Researcher: The target is a haloacid dehalogenase from Lactobacillaceae: MRSIVWDFDGTLANSYPGIVVATQKSLKENFDINISKDTIYKEALKTSVRKLAGDLVNGDEDKIKLFYKSYKLYEKAYHDQIKLMPHAKIALEYCKVQGYQQFIVTHRDTSIFQIAKNLEISDYFTEIVSAEDGHVRKPDPEMLNYLISKYSIDTTDLWVIGDRKIDIDFGNTVNAKTILINNSDIDFKVNYQIANLKELNNLI

The starting design is a 70-residue minibinder: RRRFRREPGLGPPTQAEFEEFERDFYEALAEGDHDEALEILENVLDNPPGPENLDRVVEAIDAYLAAIRQ

Structure prediction before any mutation:
Amino acid sequence: MRSIVWDFDGTLANSYPGIVVATQKSLKENFDINISKDTIYKEALKTSVRKLAGDLVNGDEDKIKLFYKSYKLYEKAYHDQIKLMPHAKIALEYCKVQGYQQFIVTHRDTSIFQIAKNLEISDYFTEIVSAEDGHVRKPDPEMLNYLISKYSIDTTDLWVIGDRKIDIDFGNTVNAKTILINNSDIDFKVNYQIANLKELNNLI
Amino acid sequence: RRRFRREPGLGPPTQAEFEEFERDFYEALAEGDHDEALEILENVLDNPPGPENLDRVVEAIDAYLAAIRQ
Repeated sequence: MRSIVWDFDGTLANSYPGIVVATQKSLKENFDINISKDTIYKEALKTSVRKLAGDLVNGDEDKIKLFYKSYKLYEKAYHDQIKLMPHAKIALEYCKVQGYQQFIVTHRDTSIFQIAKNLEISDYFTEIVSAEDGHVRKPDPEMLNYLISKYSIDTTDLWVIGDRKIDIDFGNTVNAKTILINNSDIDFKVNYQIANLKELNNLI
Repeated sequence: RRRFRREPGLGPPTQAEFEEFERDFYEALAEGDHDEALEILENVLDNPPGPENLDRVVEAIDAYLAAIRQ
């Protein structure tokens, strides 16, 4: 069975504007740290806002908790403004017509479910897996192995697509075929790099 | 009253409902009832009020976070 595992934020959903604002406000309000939206975006794509915030507070667990307490409130205020990435719905429909079984694996909390419903894409996915449900985070293969076992996925016929190195490393743990979208960082093993989702029609 | 709770799936609140939320939220905050203030705020976040009210929601978040730092 053909299968594709999607990341969500920055891959299917244009959610970075809210994530960047929430990160900026949380760092300023909690720690009086001034950092530009452009810098936050670049660091988010390179690693994550989780790592960025953690580094800025020198790994202080109490400060990380304060960051997330405010971040979750601010970021949630922007959820109804999240739009699909360009050509995302066309790509999901193409994969459906081509016989792909489709999944989301994301570090986003359970808000993924309402956001996907609001974007009218929930029905494309056999399952949406959030890391908040106690799974080990990407690039650890736990969430991918869960799907492989539950749905009897053939990893020789599995694609993993995301916008960050962590998503590609995730797919590489099970020797899936990997696609990096909308990111010019190529200092790691990846099968294909694309600029937008319409290019998927020429690859799979 | 501090019992304004909007059920999921009803669509966005009316402007009058949103203003009732605001009054209840700031009343709870002024009383120092931070647990109640957060519950009201989370209910609004679960029932998004649309882009015209986004700045006011962000201001409420600012006020809540400032209050709990004291």

Where do they meet?

Modeller: On a helical surface around the target's Leu73, Tyr74 and Ala77, covered by the binder's second and third helices. Charged target residues, including Lys25, Glu29, Lys76 and Asp80, border it. The structures and binding effects here are all computed predictions, not measurements.

Researcher: In the binder's second helix, Asp46 forms a salt bridge with target Lys76. What does Asp46Asn do?

Modeller: The modelled interaction is about level with that of the parent, meaning the best design so far, so the parent stays. Asn46 hydrogen-bonds to Lys76, which suggests a neutral polar partner can suffice.

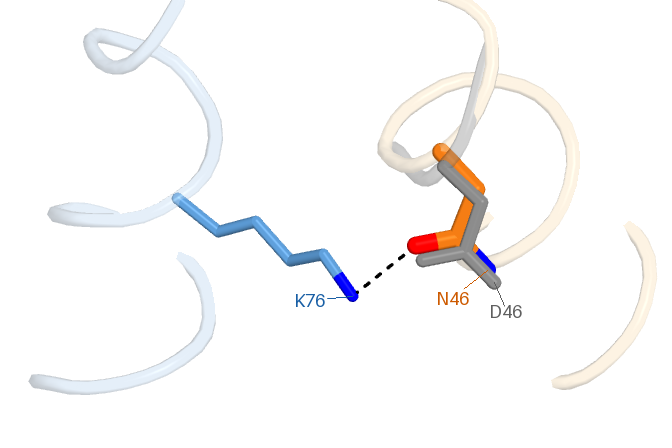
Asp46Asn beside target Lys76, with the old side chain gray, the new one orange and the target blue. The close-ups each come from a single predicted structure, whose polar contacts are dashed; the description keeps to bonds found in a majority of the models.

Researcher: Binder Ile61, in the third helix, rests against target Leu73 and Tyr74. What about Ile61Asn?

Modeller: The modelled interaction gets much weaker, and the binder has no reliable placement. A polar amide is probably a poor cover for those hydrophobic side chains.

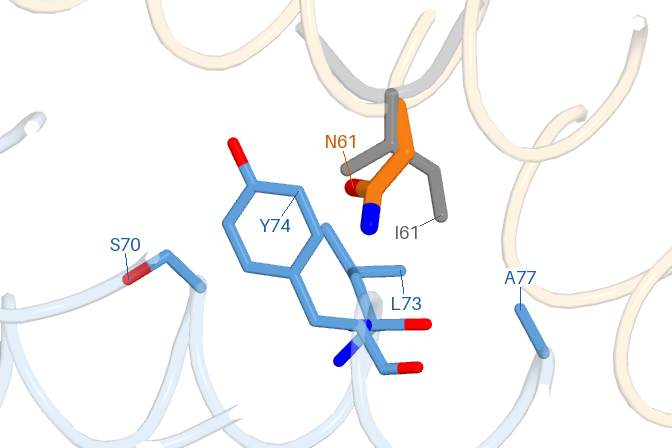
Ile61Asn with target Ser70, Leu73, Tyr74 and Ala77.

Researcher: And Ile61Lys, at that same contact?

Modeller: That also greatly weakens the modelled interaction, leaving the pose uncertain. Burying a charge is costly, so both substitutions point to a need for a nonpolar side chain.

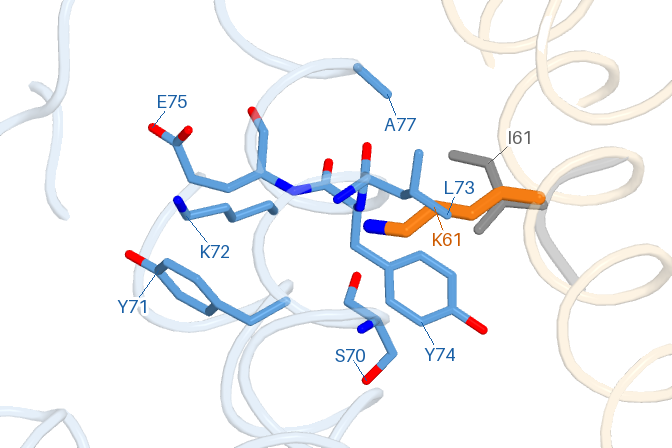
Ile61Lys laid onto the parent's pose, near target Leu73, Tyr74 and Ala77.

Researcher: One design combines Val58Asn, Asp62Lys and Tyr64Glu in the third helix. Val58 touches target Lys25 and Tyr74, and Tyr64 touches target Leu73. Asp62 pairs with Lys25 and hydrogen-bonds to Tyr74, close to target Glu29.

Modeller: The modelled interaction is far weaker, with no trustworthy arrangement. Lost packing and a lysine facing Lys25 could both hurt, but the mutations' effects can't be separated.

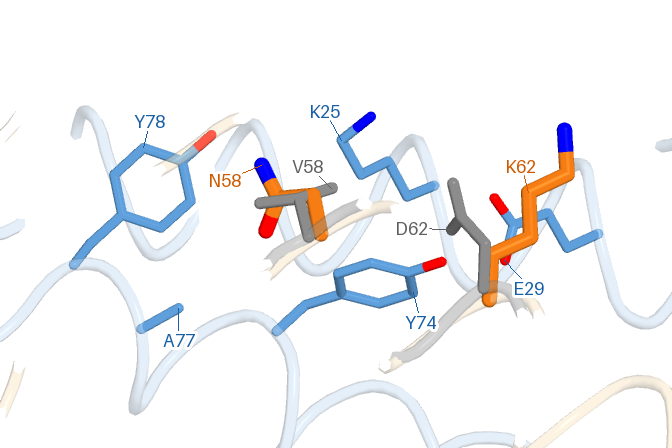
Val58Asn and Asp62Lys near target Lys25, Glu29 and Tyr74.

Researcher: Binder Leu45, in the second helix, lies against target Leu73, Lys76 and Ala77. How does Leu45Gln fare?

Modeller: It makes little difference to the modelled interaction and isn't kept. Gln45 still touches Lys76 and hydrogen-bonds to Leu73's backbone, while binder Leu41 loses contact with Leu73. The new bond may offset the lost packing.

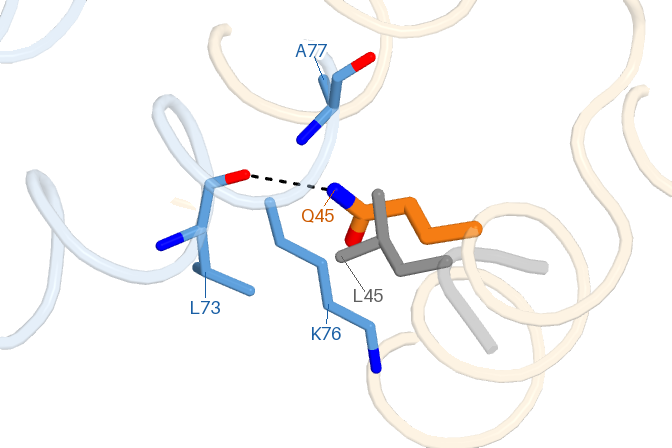
Leu45Gln with target Leu73, Lys76 and Ala77.

Researcher: Its neighbour Val44 has no consistent contact with the target. What happens with Val44Ala?

Modeller: The modelled interaction gets stronger, and this becomes the parent. Ala44 makes no steady contact either, but the binder's loop contacts change: Pro48 moves from target Asp80 to His79, Pro49 meets target Ala77, and Pro12 meets Asp80. A smaller side chain may let the loops settle differently.

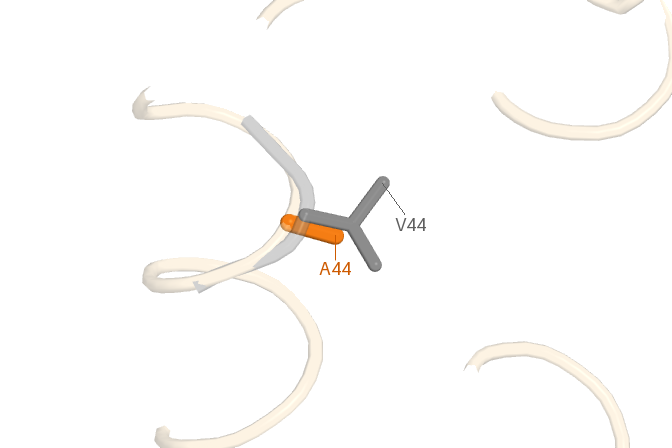
Val44Ala, with no target residue close enough to draw.

Researcher: What about Pro13Leu, at a binder loop position without a lasting target contact?

Modeller: It weakens the modelled interaction. Leu13 gains no steady contact, the loop contacts that came with Val44Ala disappear, and binder Pro48 returns to target Asp80. Proline may support the loop arrangement in this particular parent.

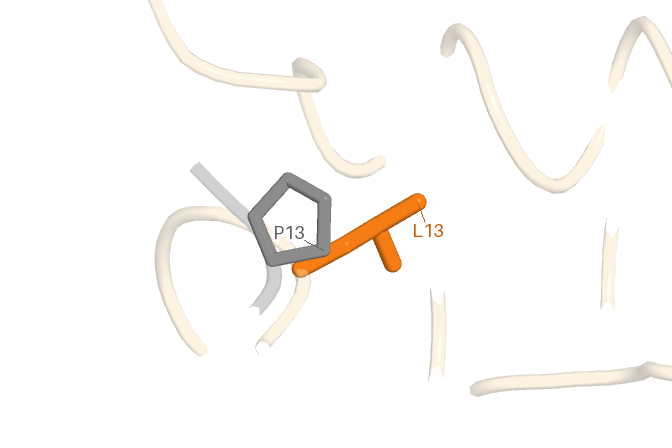
Pro13Leu, with no target residue in drawing range.

Researcher: Take Gly9Ser, Leu54Gly and Glu59Gln together. The binder's loop residue Gly9 grazes target Gln114. In the third helix, Leu54 sits against target Ala77, Tyr78 and Gln81, while Glu59 has no regular target partner.

Modeller: The modelled interaction weakens sharply, and no dependable pose emerges. Glycine at 54 removes a hydrophobic side chain and could loosen the helix, though the other mutations may contribute.

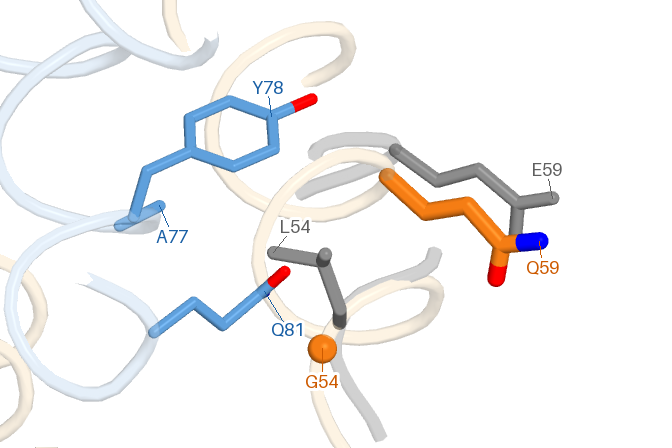
Leu54Gly and Glu59Gln with target Ala77, Tyr78 and Gln81.

Researcher: Gln15, in the binder's first helix, lacks a steady target contact. What does Gln15Glu give?

Modeller: A stronger modelled interaction, so it joins Val44Ala in the parent. Glu15 doesn't steadily engage the target, but binder Pro51 now touches target Gln81, and binder Pro12 eases off target Asp80. These shifts don't clearly explain the gain.

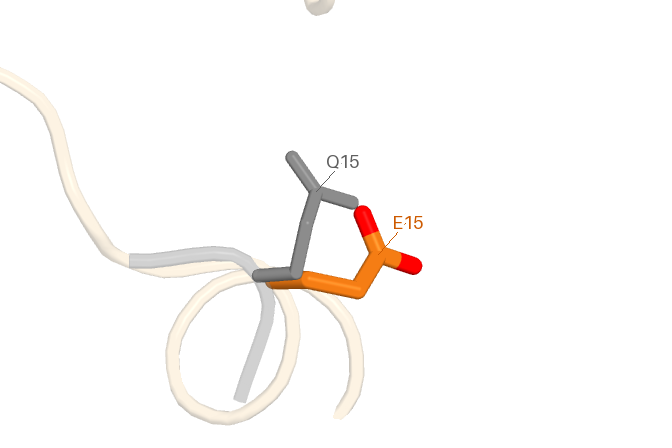
Gln15Glu, with no target residue near enough to show.

Researcher: How about Leu41Phe, Glu42Asp and Arg69Met? In the second helix, Leu41 contacts target Leu73 and Glu42 just brushes it. In the third, Arg69 forms a salt bridge with target Glu29 and hydrogen-bonds to its backbone.

Modeller: Together they make the modelled interaction much weaker, and the binder can't be placed with confidence. Methionine cannot reproduce arginine's polar bonds, and phenylalanine may crowd Leu73, but neither effect is isolated.

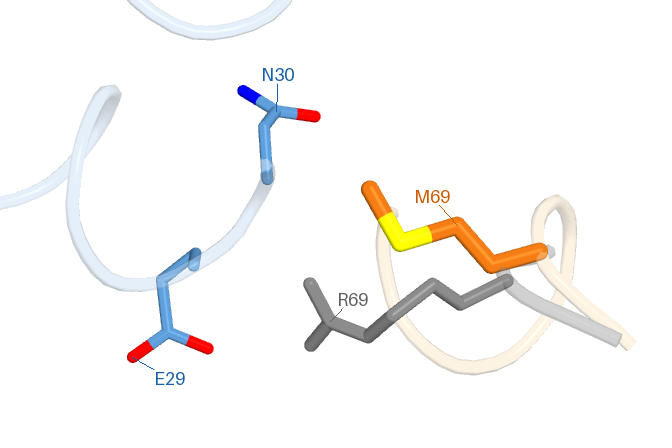
Arg69Met with target Glu29 and Asn30.

Researcher: Glu7Arg reverses a charge in a binder loop, at a position with no stable target contact. What follows?

Modeller: The modelled interaction gets weaker. Arg7 finds no steady partner. Binder Pro48 and Gly50 engage target Asp80, and binder Ile68 meets target Lys69. Meanwhile binder Leu38, Pro48 and Pro49 leave target Leu73, His79 and Ala77, respectively, so the effect looks indirect.

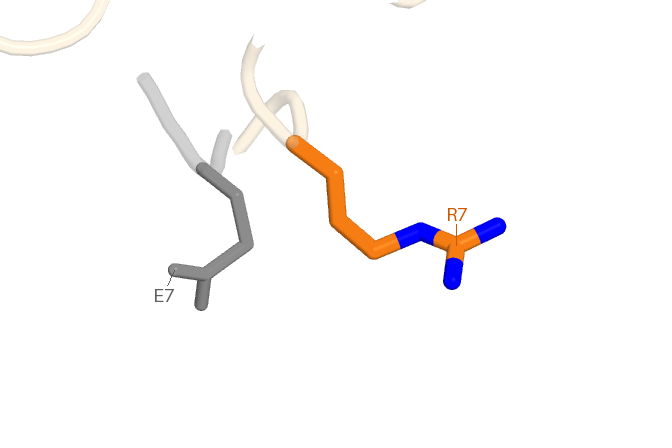
Glu7Arg, with no target residue close enough to appear.

Researcher: Consider Asp46Trp, Ile61Glu and Leu65Thr. Asp46 pairs with target Lys76, Ile61 covers target Leu73 and Tyr74, and Leu65, in the third helix, touches target Ser70 and Tyr74.

Modeller: A far weaker modelled interaction results, without a credible pose. A charge at 61 is a plausible cause given the earlier single mutations, though the other changes may add to the loss.

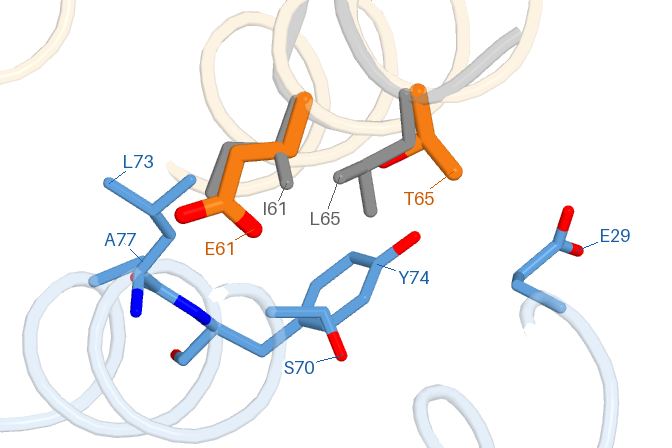
Ile61Glu and Leu65Thr laid onto the parent's pose, near target Ser70, Leu73 and Tyr74.

Researcher: The binder's loop residue Pro12 now only skims target Asp80. What does Pro12Ala do?

Modeller: The modelled interaction comes out weaker. Ala12 has no steady target contact, and binder Leu54 loses target Gln81. Proline's stiffness may help hold the loop.

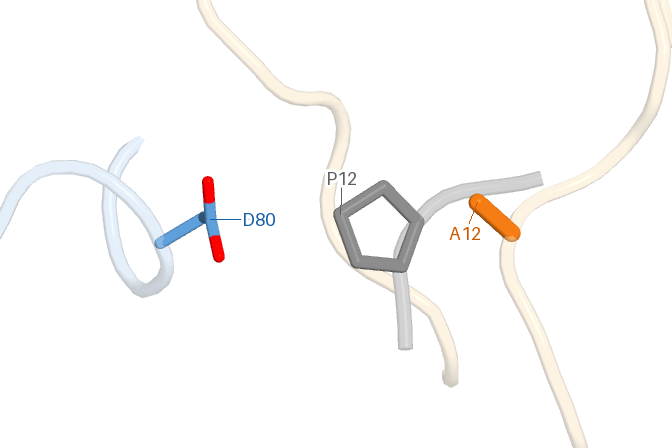
Pro12Ala with target Asp80.

Researcher: Pro13Leu returns, with Phe18Met in the first helix and Asn43Asp in the second. None of the original residues consistently touches the target.

Modeller: This time the modelled interaction gets stronger, and all three enter the parent. None makes a steady target contact, and binder Pro51 and Leu54 both lose target Gln81, so contacts don't explain the gain. Pro13Leu alone hurt an earlier parent, so its effect may depend on context or be outweighed here.

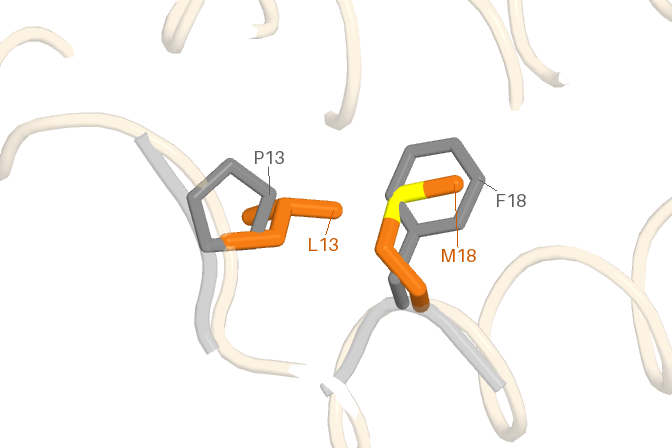
Pro13Leu and Phe18Met, with no target residue near enough to draw.

Researcher: Back at the salt bridge with target Lys76, what about Asp46Pro?

Modeller: The modelled interaction becomes much weaker. Pro46 hardly reaches Lys76, while binder Pro48 and Gly50 engage target Asp80. Since asparagine was tolerated, losing the charge alone is an unlikely explanation. Proline offers no side-chain hydrogen bond and may distort the helix.

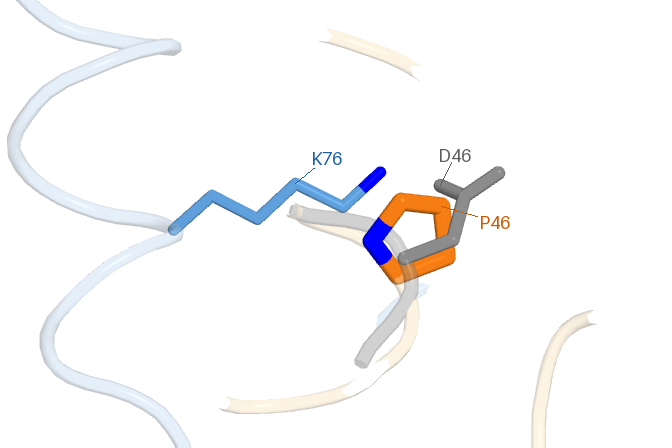
Asp46Pro beside target Lys76.

Researcher: And Gly9Asn, Pro12Ile and Arg69Tyr? Gly9 and Pro12 lightly touch target Gln114 and Asp80, respectively. Arg69 lies against target Glu29, hydrogen-bonding to its backbone and to target Asn30.

Modeller: That design has a far weaker modelled interaction. Asn9 settles against Gln114, and Ile12 only grazes Asp80. Tyr69 bonds to Asn30 and rests against it and target Leu66, but loses Glu29. Binder Pro48 leaves target His79 for Asp80, which binder Gly50 also engages. Losing Glu29 may matter, though no single mutation can be blamed.

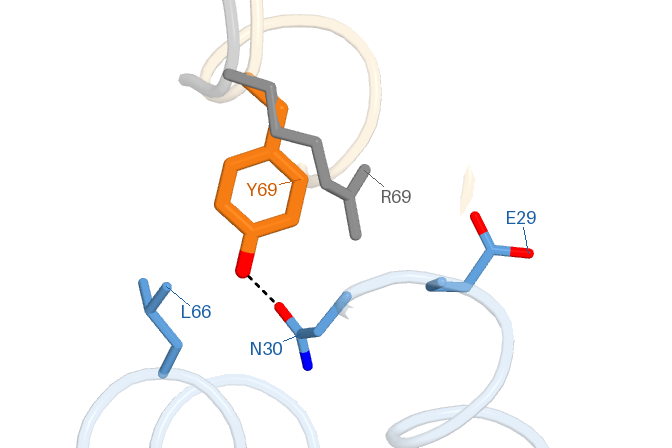
Arg69Tyr with target Glu29, Asn30 and Leu66.

Researcher: Which design is best overall?

Modeller: The one carrying Pro13Leu, Gln15Glu, Phe18Met, Asn43Asp and Val44Ala: RRRFRREPGLGPLTEAEMEEFERDFYEALAEGDHDEALEILEDALDNPPGPENLDRVVEAIDAYLAAIRQ

Its modelled interaction is much stronger than the starting design's, and its interface is confidently predicted.

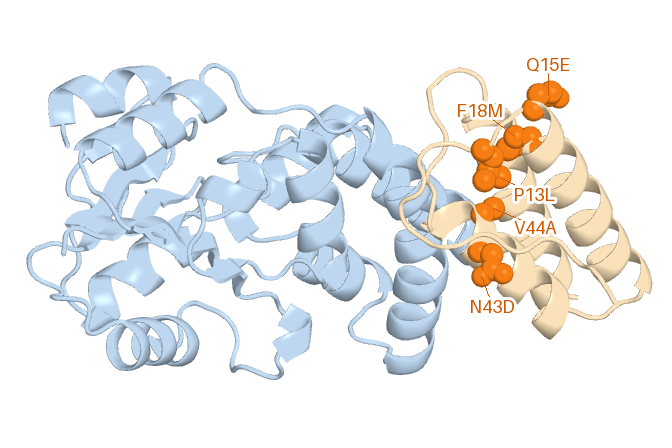
The final complex, with the target pale blue, the binder pale orange and the changed side chains as orange spheres.

Researcher: So what does this target want from a binder?

Modeller: The predictions favor hydrophobic cover over target Leu73, Tyr74 and Ala77. Binder Ile61 is the clearest requirement, surrounded by Leu38, Leu41, Leu45, Leu54, Val58, Tyr64 and Leu65, although position 45 also accepts glutamine. At the rim, they favor aspartate or asparagine at 46 for target Lys76. Asp62 facing target Lys25 and Arg69 facing target Glu29 and Asn30 also look worth keeping, though that evidence comes from combined mutations.

They disfavor polar or charged residues at 61, proline at 46, and replacing several interface residues at once. The predicted gains all come from positions without steady target contacts, so the favored approach is to preserve the binding face and vary the residues supporting it.